# Editing a minibinder against a Burkholderiales GAF domain protein

Our target was a GAF domain-containing protein from Burkholderiales, possibly just one domain of it.

Target sequence: MQSNLRDLQAHLDRGGLLGGLAFLNARVAHRFTAVYWMHDMAMNVQALYDKQQESTANPFAVVPLRNSFCEMAMAQGHFVATDSPQDARLDGNPYQSVLGSYVGLPLVTTPGELYGTLCHYDLVARPIEDEEFAFLQSAARLLPRYLKTA

Starting binder, a helical miniprotein of 92 residues: SAIANSKISEEVVTLLAMLLYKFIYALLALGDGVDVDEHVERFIRRESDSIDRLTDEEKRVFFLLADEIRELLKTETADDVRRQVRRAYEAQ

Structure prediction before any mutation:
């Protein structure tokens, strides 16, 4: 845990937010790792790492807050959907058939200002191990130091 | 709760949800020994632009819900409070 967090910090120091997201993404099977900013009633991508490194338009660059998986992460303190199409908690959600998996955590800047979310997601089902989720929680406490102010 | 008792547009419901999530996280981030009223005053100043987008009636709804959250945090866990806020918000 401590050495992994020091490694994350080194990647953040060298490559900024995207460098840290690349490090986090390398640890999981999920295609995407991203930071979203909650602003103007929407979730706005601030940084995105794509494991496949494709330069196509991101259909999730701006997502309305209501019913987003990010909203669920902030409302519940976290949200993990290993197989979104099969997750009964998401029945009726317009994104249930669009995302295959999601792991999300709130990002809180000092002094207690809710910024948005840190997330892994994919178009296919992907699990996350408890130990990796615990590390992501530690990462979510570190990342706010590297977020741009408005 | 006050949200469940009023007919509120989808945009206003979303704005209230955003403010309430921010309020909960602001209260949970500070430790013991901090004056809750001072805390609430600081939050209001920080979020004044968003609060000012509300009508007078919508502001009353927000402040009633904020008061309920303060009271719940005296006796409930953070997880319970977040769930209650989500339920109230989704009852729309």
């Amino acid at each position: 845990m401590q050495s992994n967090l020091r490694d994350l910090q080194a990647h953040l120091d060298r490559g900024g937010l995207l460098g840290g997201l690349a490090f986090l993404n390398a640890r999981v099977a999920h295609r995407f790792t991203a930071v979203y900013w909650m602003h103007d009633m929407a979730m706005n991508v601030q940084a995105l790492y794509d494991k496949q490194q494709e330069s196509t338009a991101n259909p999730f660059a701006v997502v309305p807050l209501r019913n987003s998986f990010c909203e669920m992460a902030m409302a519940q303190g976290h949200f993990v959907a290993t197989d979104s199409p099969q997750d009964a908690r998401l029945d009726g959600n317009p994104y249930q058939s669009v995302l295959g998996s999601y792991v999300g955590l709130p990002l809180v800047t000092t002094p207690g200002e809710l910024y948005g979310t840190l997330c892994h997601y994919d178009l296919v089902a992907r699990p996350i191990e408890d130990e990796e989720f615990a590390f992501l929680q530690s990462a979510a406490r570190l990342l706010p130091r590297y977020l741009k102010t408005a | 709760s006050a949200i469940a008792n009023s007919k509120i547009s989808e945009e206003v419901v979303t704005l209230l949800a955003m403010l309430l999530y921010k309020f909960i996280y602001a209260l949970l981030a500070l430790g013991d020994g901090v004056d809750v009223d001072e805390h609430v005053e600081r939050f209001i100043r920080r979020e004044s632009d968003s609060i000012d987008r509300l009508t007078d009636e919508e502001k009353r709804v927000f402040f009633l819900l904020a008061d309920e959250i303060r009271e719940l945090l005296k006796t409930e866990t953070a997880d319970d409070v977040r769930r209650q806020v989500r339920r109230a918000y989704e009852a729309q």

The target's site combined hydrophobic residues, including Met38, Met41, Leu65, Met74, Val108 and Leu114, with the charges of Asp40, Arg66, Glu71 and Glu113. The binder laid its first helix across it, flanked by its second and fourth.

Every structure and binding effect here was computed, not measured. A script chose the edits, and each candidate was compared with the parent, the best design up to that point.

## Y21R and Y25L

For the Y21R and Y25L candidate, predicted binding deteriorated sharply. On the binder's first helix, Tyr21 had hydrogen-bonded to the target's Glu71, while Tyr25 had bonded to the backbone of Met74 and rested against Pro106, Val108 and Leu114. The candidate could not be placed reliably. Losing both rings plausibly removed an anchor, though we could not apportion the damage.

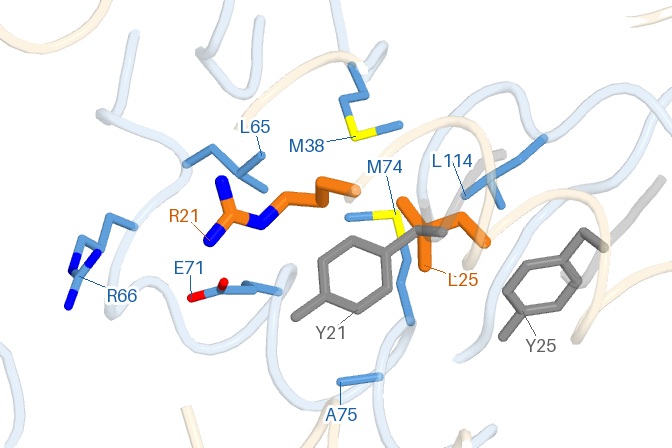
Y21R and Y25L are overlaid on the parent's pose near Glu71, Met74 and Leu114, with old side chains gray, new ones orange and target residues blue. Each close-up shows one of several predicted models, with close polar atoms joined by dashes; the text goes by what most predictions agree on, which may be fewer bonds.

## E47D

E47D is worth a look, because it improved predicted binding. Glu47, on the binder's second helix, had sat near the target's Glu113, acid against acid. The shorter Asp47 only grazed His39 and Asp40, so relief of repulsion is a reasonable explanation. The binder's Met18 also gained contact with the target's His39 and Met41. This candidate became the parent.

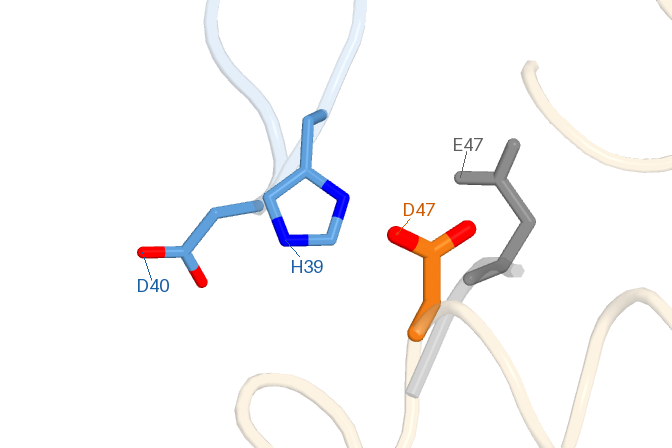
E47D appears beside the target's His39 and Asp40, with the old binder overlaid on the new pose.

## Y25H and R53Y

Together, Y25H and R53Y were predicted to be detrimental to binding relative to the parent. His25 kept the hydrogen bond to the target's Met74 backbone but no longer packed against that residue. On the second helix, Tyr53 gave up arginine's salt bridge to the target's Asp40, and the backbone bond from the binder's Ala26 to Gly112 also disappeared. Any of these losses could have mattered, and we kept the parent.

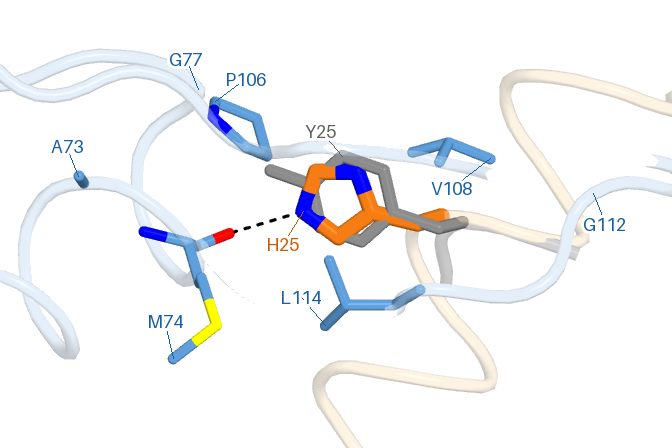
Y25H is shown among the target's Met74, Pro106, Val108 and Leu114.

## T14Y

Next I'll flag T14Y, predicted to be a far looser binder than the parent. Thr14, on the first helix, had nestled against the target's Met41, Leu65 and Arg66. With tyrosine there, no convincing complex emerged. I would infer that the space suited a small side chain and could not take a ring.

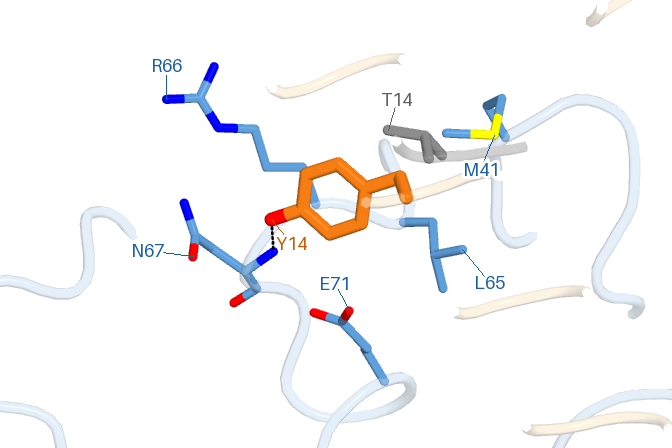
T14Y is shown near the target's Met41, Leu65 and Arg66.

## A26S and Y89F

The affinity prediction for A26S with Y89F was a steep decline. Ser26 preserved the backbone bond to the target's Gly112. On the fourth helix, Tyr89 had no lasting contact in this parent, whereas Phe89 made a backbone hydrogen bond with the target's Arg66. Elsewhere, the binder's Met18 lost His39 and Met41, and its Leu30 lost Pro111. The edited residues' own contacts did not explain so large a drop.

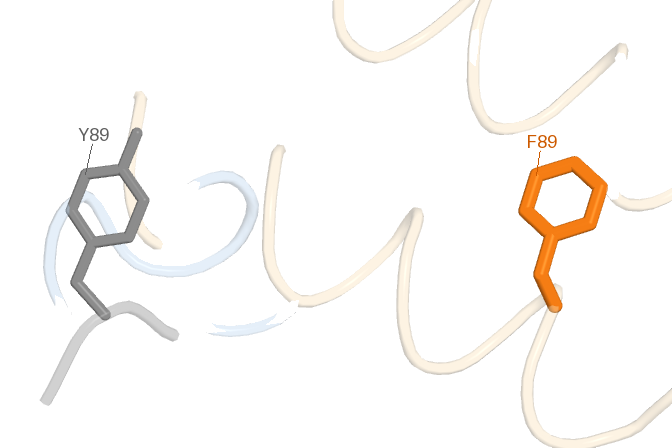
Y89F is shown with the old binder overlaid on the new pose and no target residue close enough to draw.

## F23Y and I24L

For the F23Y and I24L candidate, computed binding persisted essentially unchanged. Both positions lay on the first helix, but neither engaged the target steadily, before or after. The binder's Leu30 slipped off the target's Pro111 at no evident cost. The parent stayed.

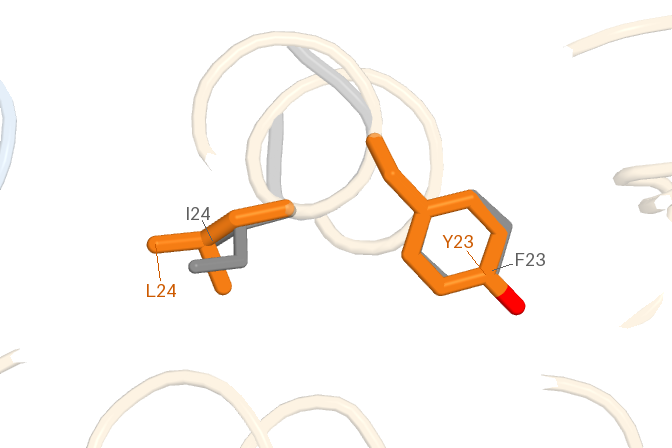
F23Y and I24L are shown with no target residue within drawing range.

## K22L and Y89L

The pairing of K22L and Y89L deserves a look, because it left predicted binding about where it was. On the first helix, Leu22 lay against the target's Met38 and Leu114, just as Lys22 had, suggesting that lysine's hydrocarbon stem mattered more than its charge. Leu89 picked up contact with the target's Arg66, without net benefit. Neither edit was kept.

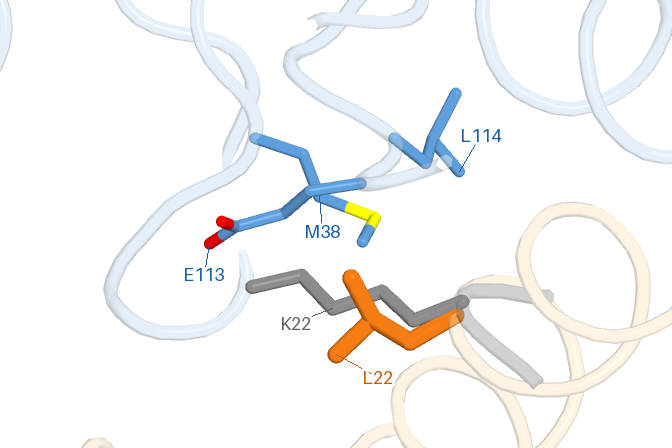
K22L is shown beside the target's Met38, Glu113 and Leu114.

## M18V

Relative to the parent, M18V was expected to harm binding. From the middle of the first helix, Met18 had reached the target's Met38, His39, Met41 and Leu65. Val18 reached only Met38. A short, branched side chain apparently could not fill the space that flexible methionine had occupied.

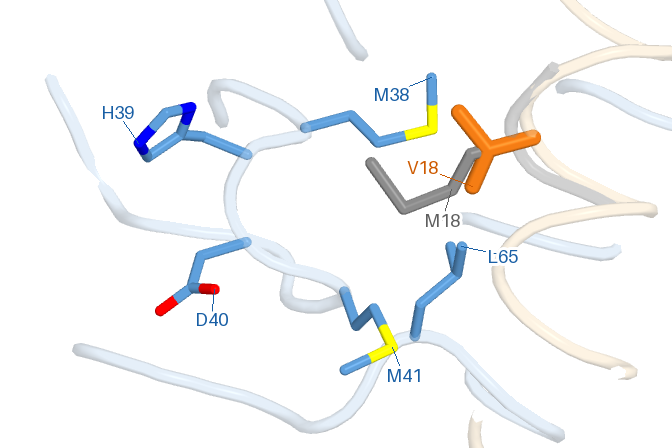
M18V is shown with the target's Met38, His39, Met41 and Leu65.

## Y89L and Q92K

Let me flag Y89L with Q92K, which was predicted to bind more loosely than the parent. Leu89 merely brushed the target's Arg66, and the binder's last residue had no stable contact as glutamine or lysine. Y89L had already appeared in a neutral pair, which cast some suspicion on Q92K, but the contacts offered no clear cause.

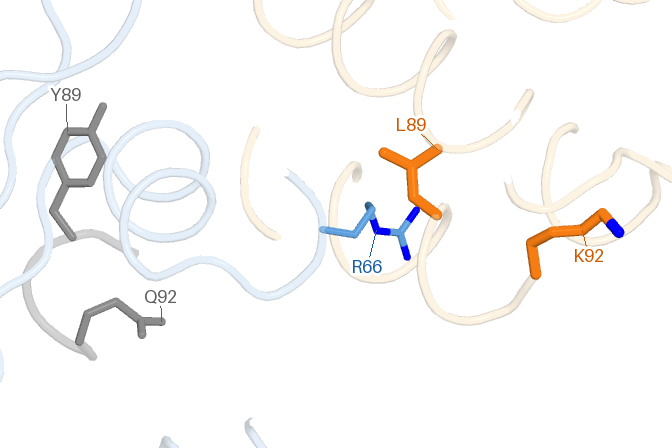
Y89L and Q92K are shown with the target's Arg66, the old binder overlaid on the new pose.

## L27M and R46K

For L27M with R46K, the affinity forecast was an improvement. Position 27, on the first helix, stayed clear of the target with either residue. On the second helix, Lys46 kept the salt bridge that Arg46 had made to the target's Glu113. Farther away, the binder's Gln92 gained a hydrogen bond and packing with the target's Arg89. That may have helped, but neither edit could be credited alone. Both joined Asp47 in the new parent.

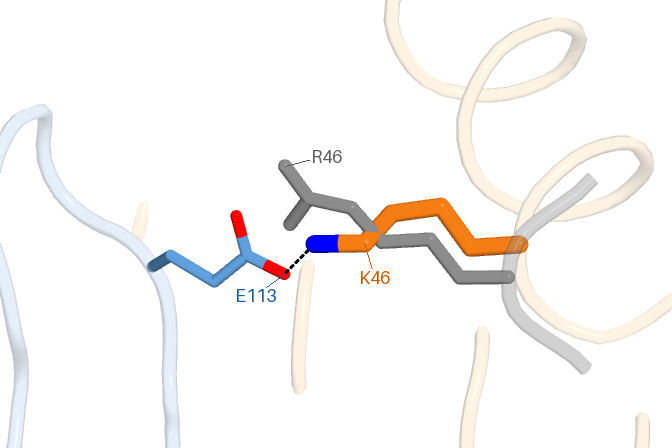
R46K is shown beside the target's Glu113.

## F63Y

With F63Y, modelled binding held about steady. This position on the third helix had no persistent target contact with either ring, so the added hydroxyl presumably had nothing to offer the interface. We did not carry it forward.

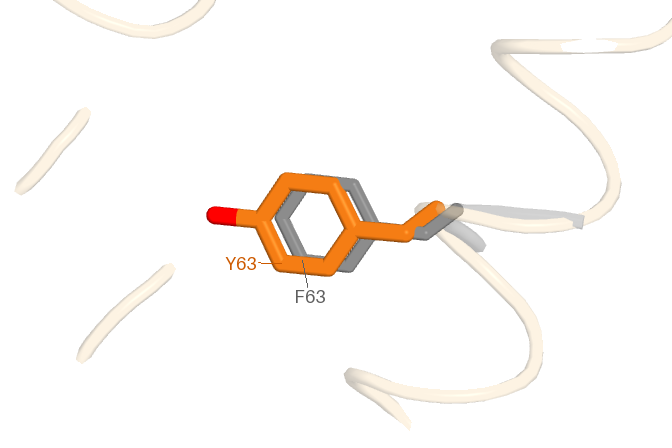
F63Y is shown with no target residue near enough to include.

## S6T

S6T merits a look, because it did not move predicted binding. Neither serine nor threonine in this early loop engaged the target. The salt bridge from the binder's Lys46 to Glu113 vanished, hinting that it was dispensable. The parent remained.

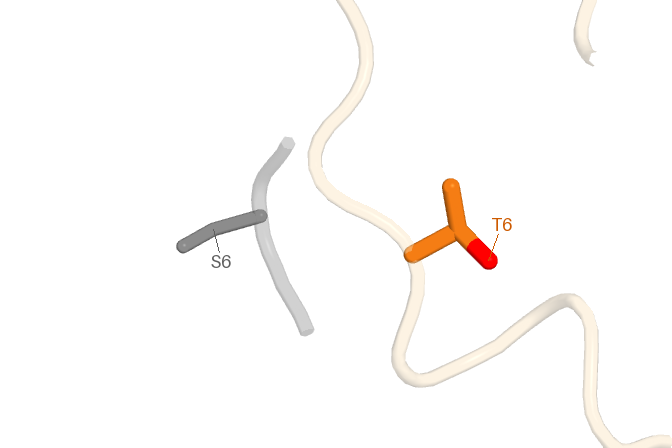
S6T is shown with the old binder overlaid on the new pose and no target residue in range.

## L15T and S50Q

L15T with S50Q was predicted to be very damaging to binding. Leu15, on the first helix, had packed against the target's Met41, which the smaller, polar Thr15 scarcely reached. On the second helix, Gln50 lost serine's hydrogen bond to the target's Asp40. The binder shifted, and its Met18 let go of Met41 and Leu65. Weakening the hold on adjacent target residues may have unseated it.

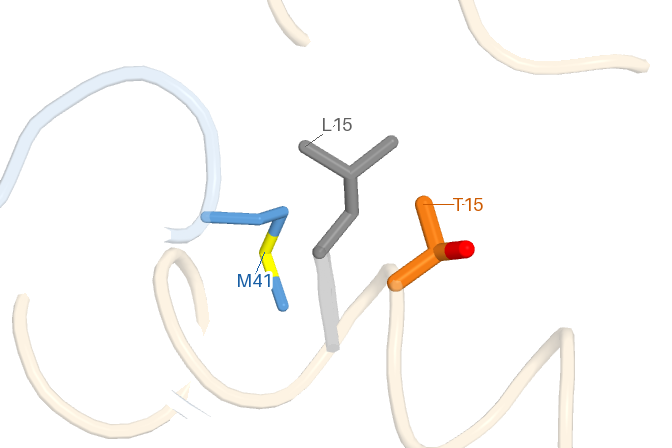
L15T is shown next to the target's Met41.

## T55S and R86E

I'll flag T55S with R86E as all but indistinguishable from the parent in computed binding. Neither the loop position 55 nor the fourth helix's position 86 held a steady contact, before or after, which may explain why even a charge reversal was tolerated. The binder's Gln92 traded packing on the target's Arg89 for contact with His78. We kept neither edit.

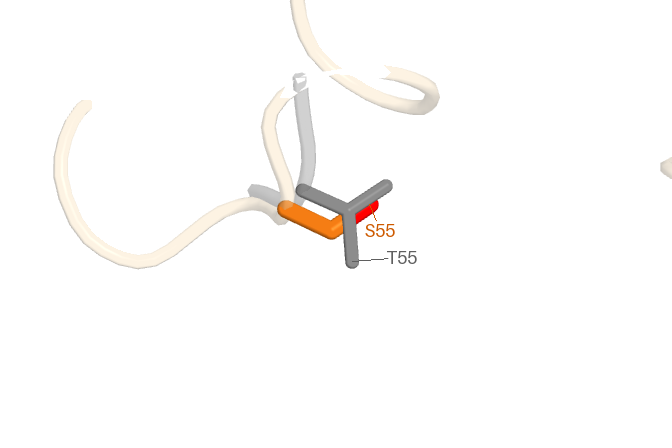
T55S is shown with no target residue close enough to appear.

## L15M and S50M

The expected affinity of the L15M and S50M candidate fell below the parent's. Met15 still touched the target's Met41, while Met50 replaced serine's hydrogen bond to Asp40 with packing against Asp40 and Met41. A greasy side chain is a poor partner for a carboxylate, which may explain the decline. However, the binder's Tyr89 and Gln92 also lost their hold on the target's His78 and Gln76, respectively.

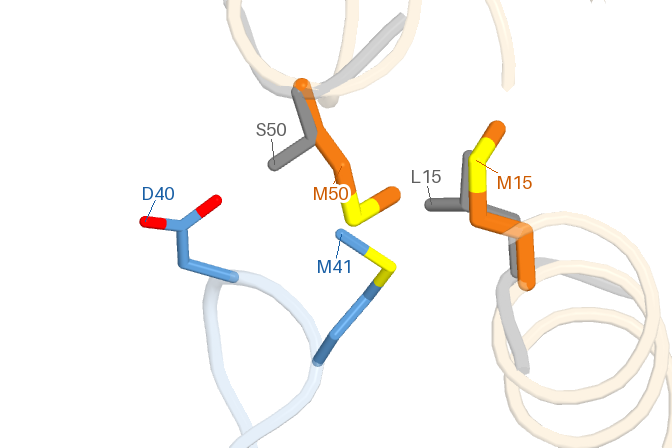
L15M and S50M are shown with the target's Asp40 and Met41.

## E11L and M18H

For the E11L and M18H candidate, modelled binding deteriorated greatly. Leu11, on the first helix, lay against the target's Met41 as glutamate had. His18 kept Met38 and His39 and bonded to the backbone of Asp40, but abandoned Met41 and Leu65. The binder's Asp47 also came near the like-charged Glu113. The lost hydrophobic reach echoed M18V, although this pair did not isolate position 18.

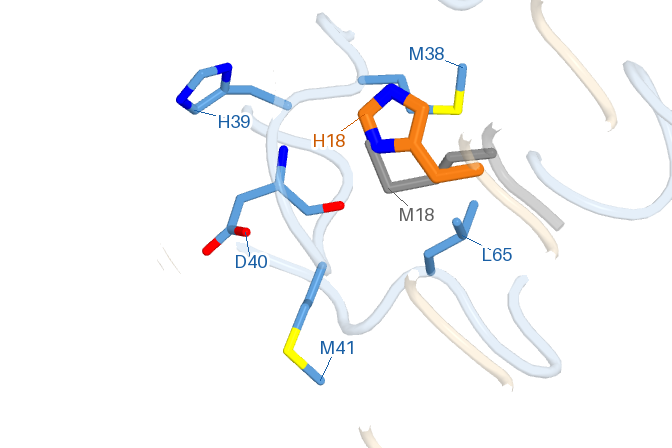
M18H is shown among the target's Met38, His39, Asp40, Met41 and Leu65.

## E10Q and E11F

E10Q with E11F is worth examining, because it impaired predicted binding. Near the start of the first helix, Glu10 had formed a salt bridge with the target's Arg66, which neutral Gln10 hardly touched. Phe11 kept the contact with Met41. The missing charge pair was a plausible cause, though the new ring may have contributed. The parent stood.

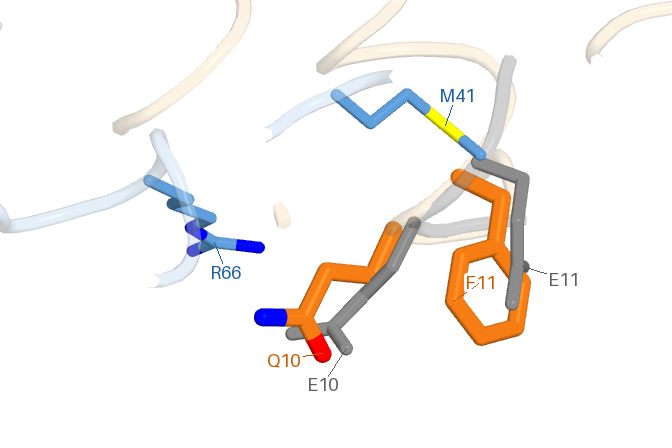
E10Q and E11F are shown with the target's Met41 and Arg66.

## What this target wants from a binder

The best design overall carried L27M, R46K and E47D. It was predicted to bind far better than the starting design, with a confidently modelled interface.

Final sequence: SAIANSKISEEVVTLLAMLLYKFIYAMLALGDGVDVDEHVERFIRKDSDSIDRLTDEEKRVFFLLADEIRELLKTETADDVRRQVRRAYEAQ

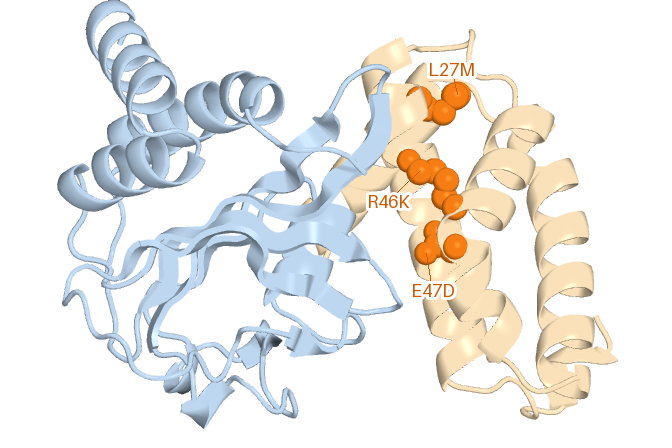
The final complex shows the target in pale blue and the binder in pale orange, with side chains changed from the start as orange spheres.

The predictions favored keeping the first helix's contact face intact. That meant a small residue at binder position 14, leucine at 15 against the target's Met41, and long, hydrophobic methionine at 18, reaching Met38, His39, Met41 and Leu65. It also meant tyrosines at 21 and 25, combining ring packing with hydrogen bonds to the target's Glu71 and Met74 backbone.

Around that core, they favored complementary polar groups: the binder's Glu10 for Arg66, its Ser50 and Arg53 for Asp40, and a short aspartate at 47 that stayed clear of Glu113. The binder's Lys46 paired with Glu113 and its Gln92 with Gln76 and Arg89, though their individual value was uncertain.

The predictions argued against bulk at 14, a short or polar residue at 18, and removing partners for the target's charges. Much of this evidence came from paired edits, so the firmest lessons belong to positions 14, 18 and 47, each tested alone.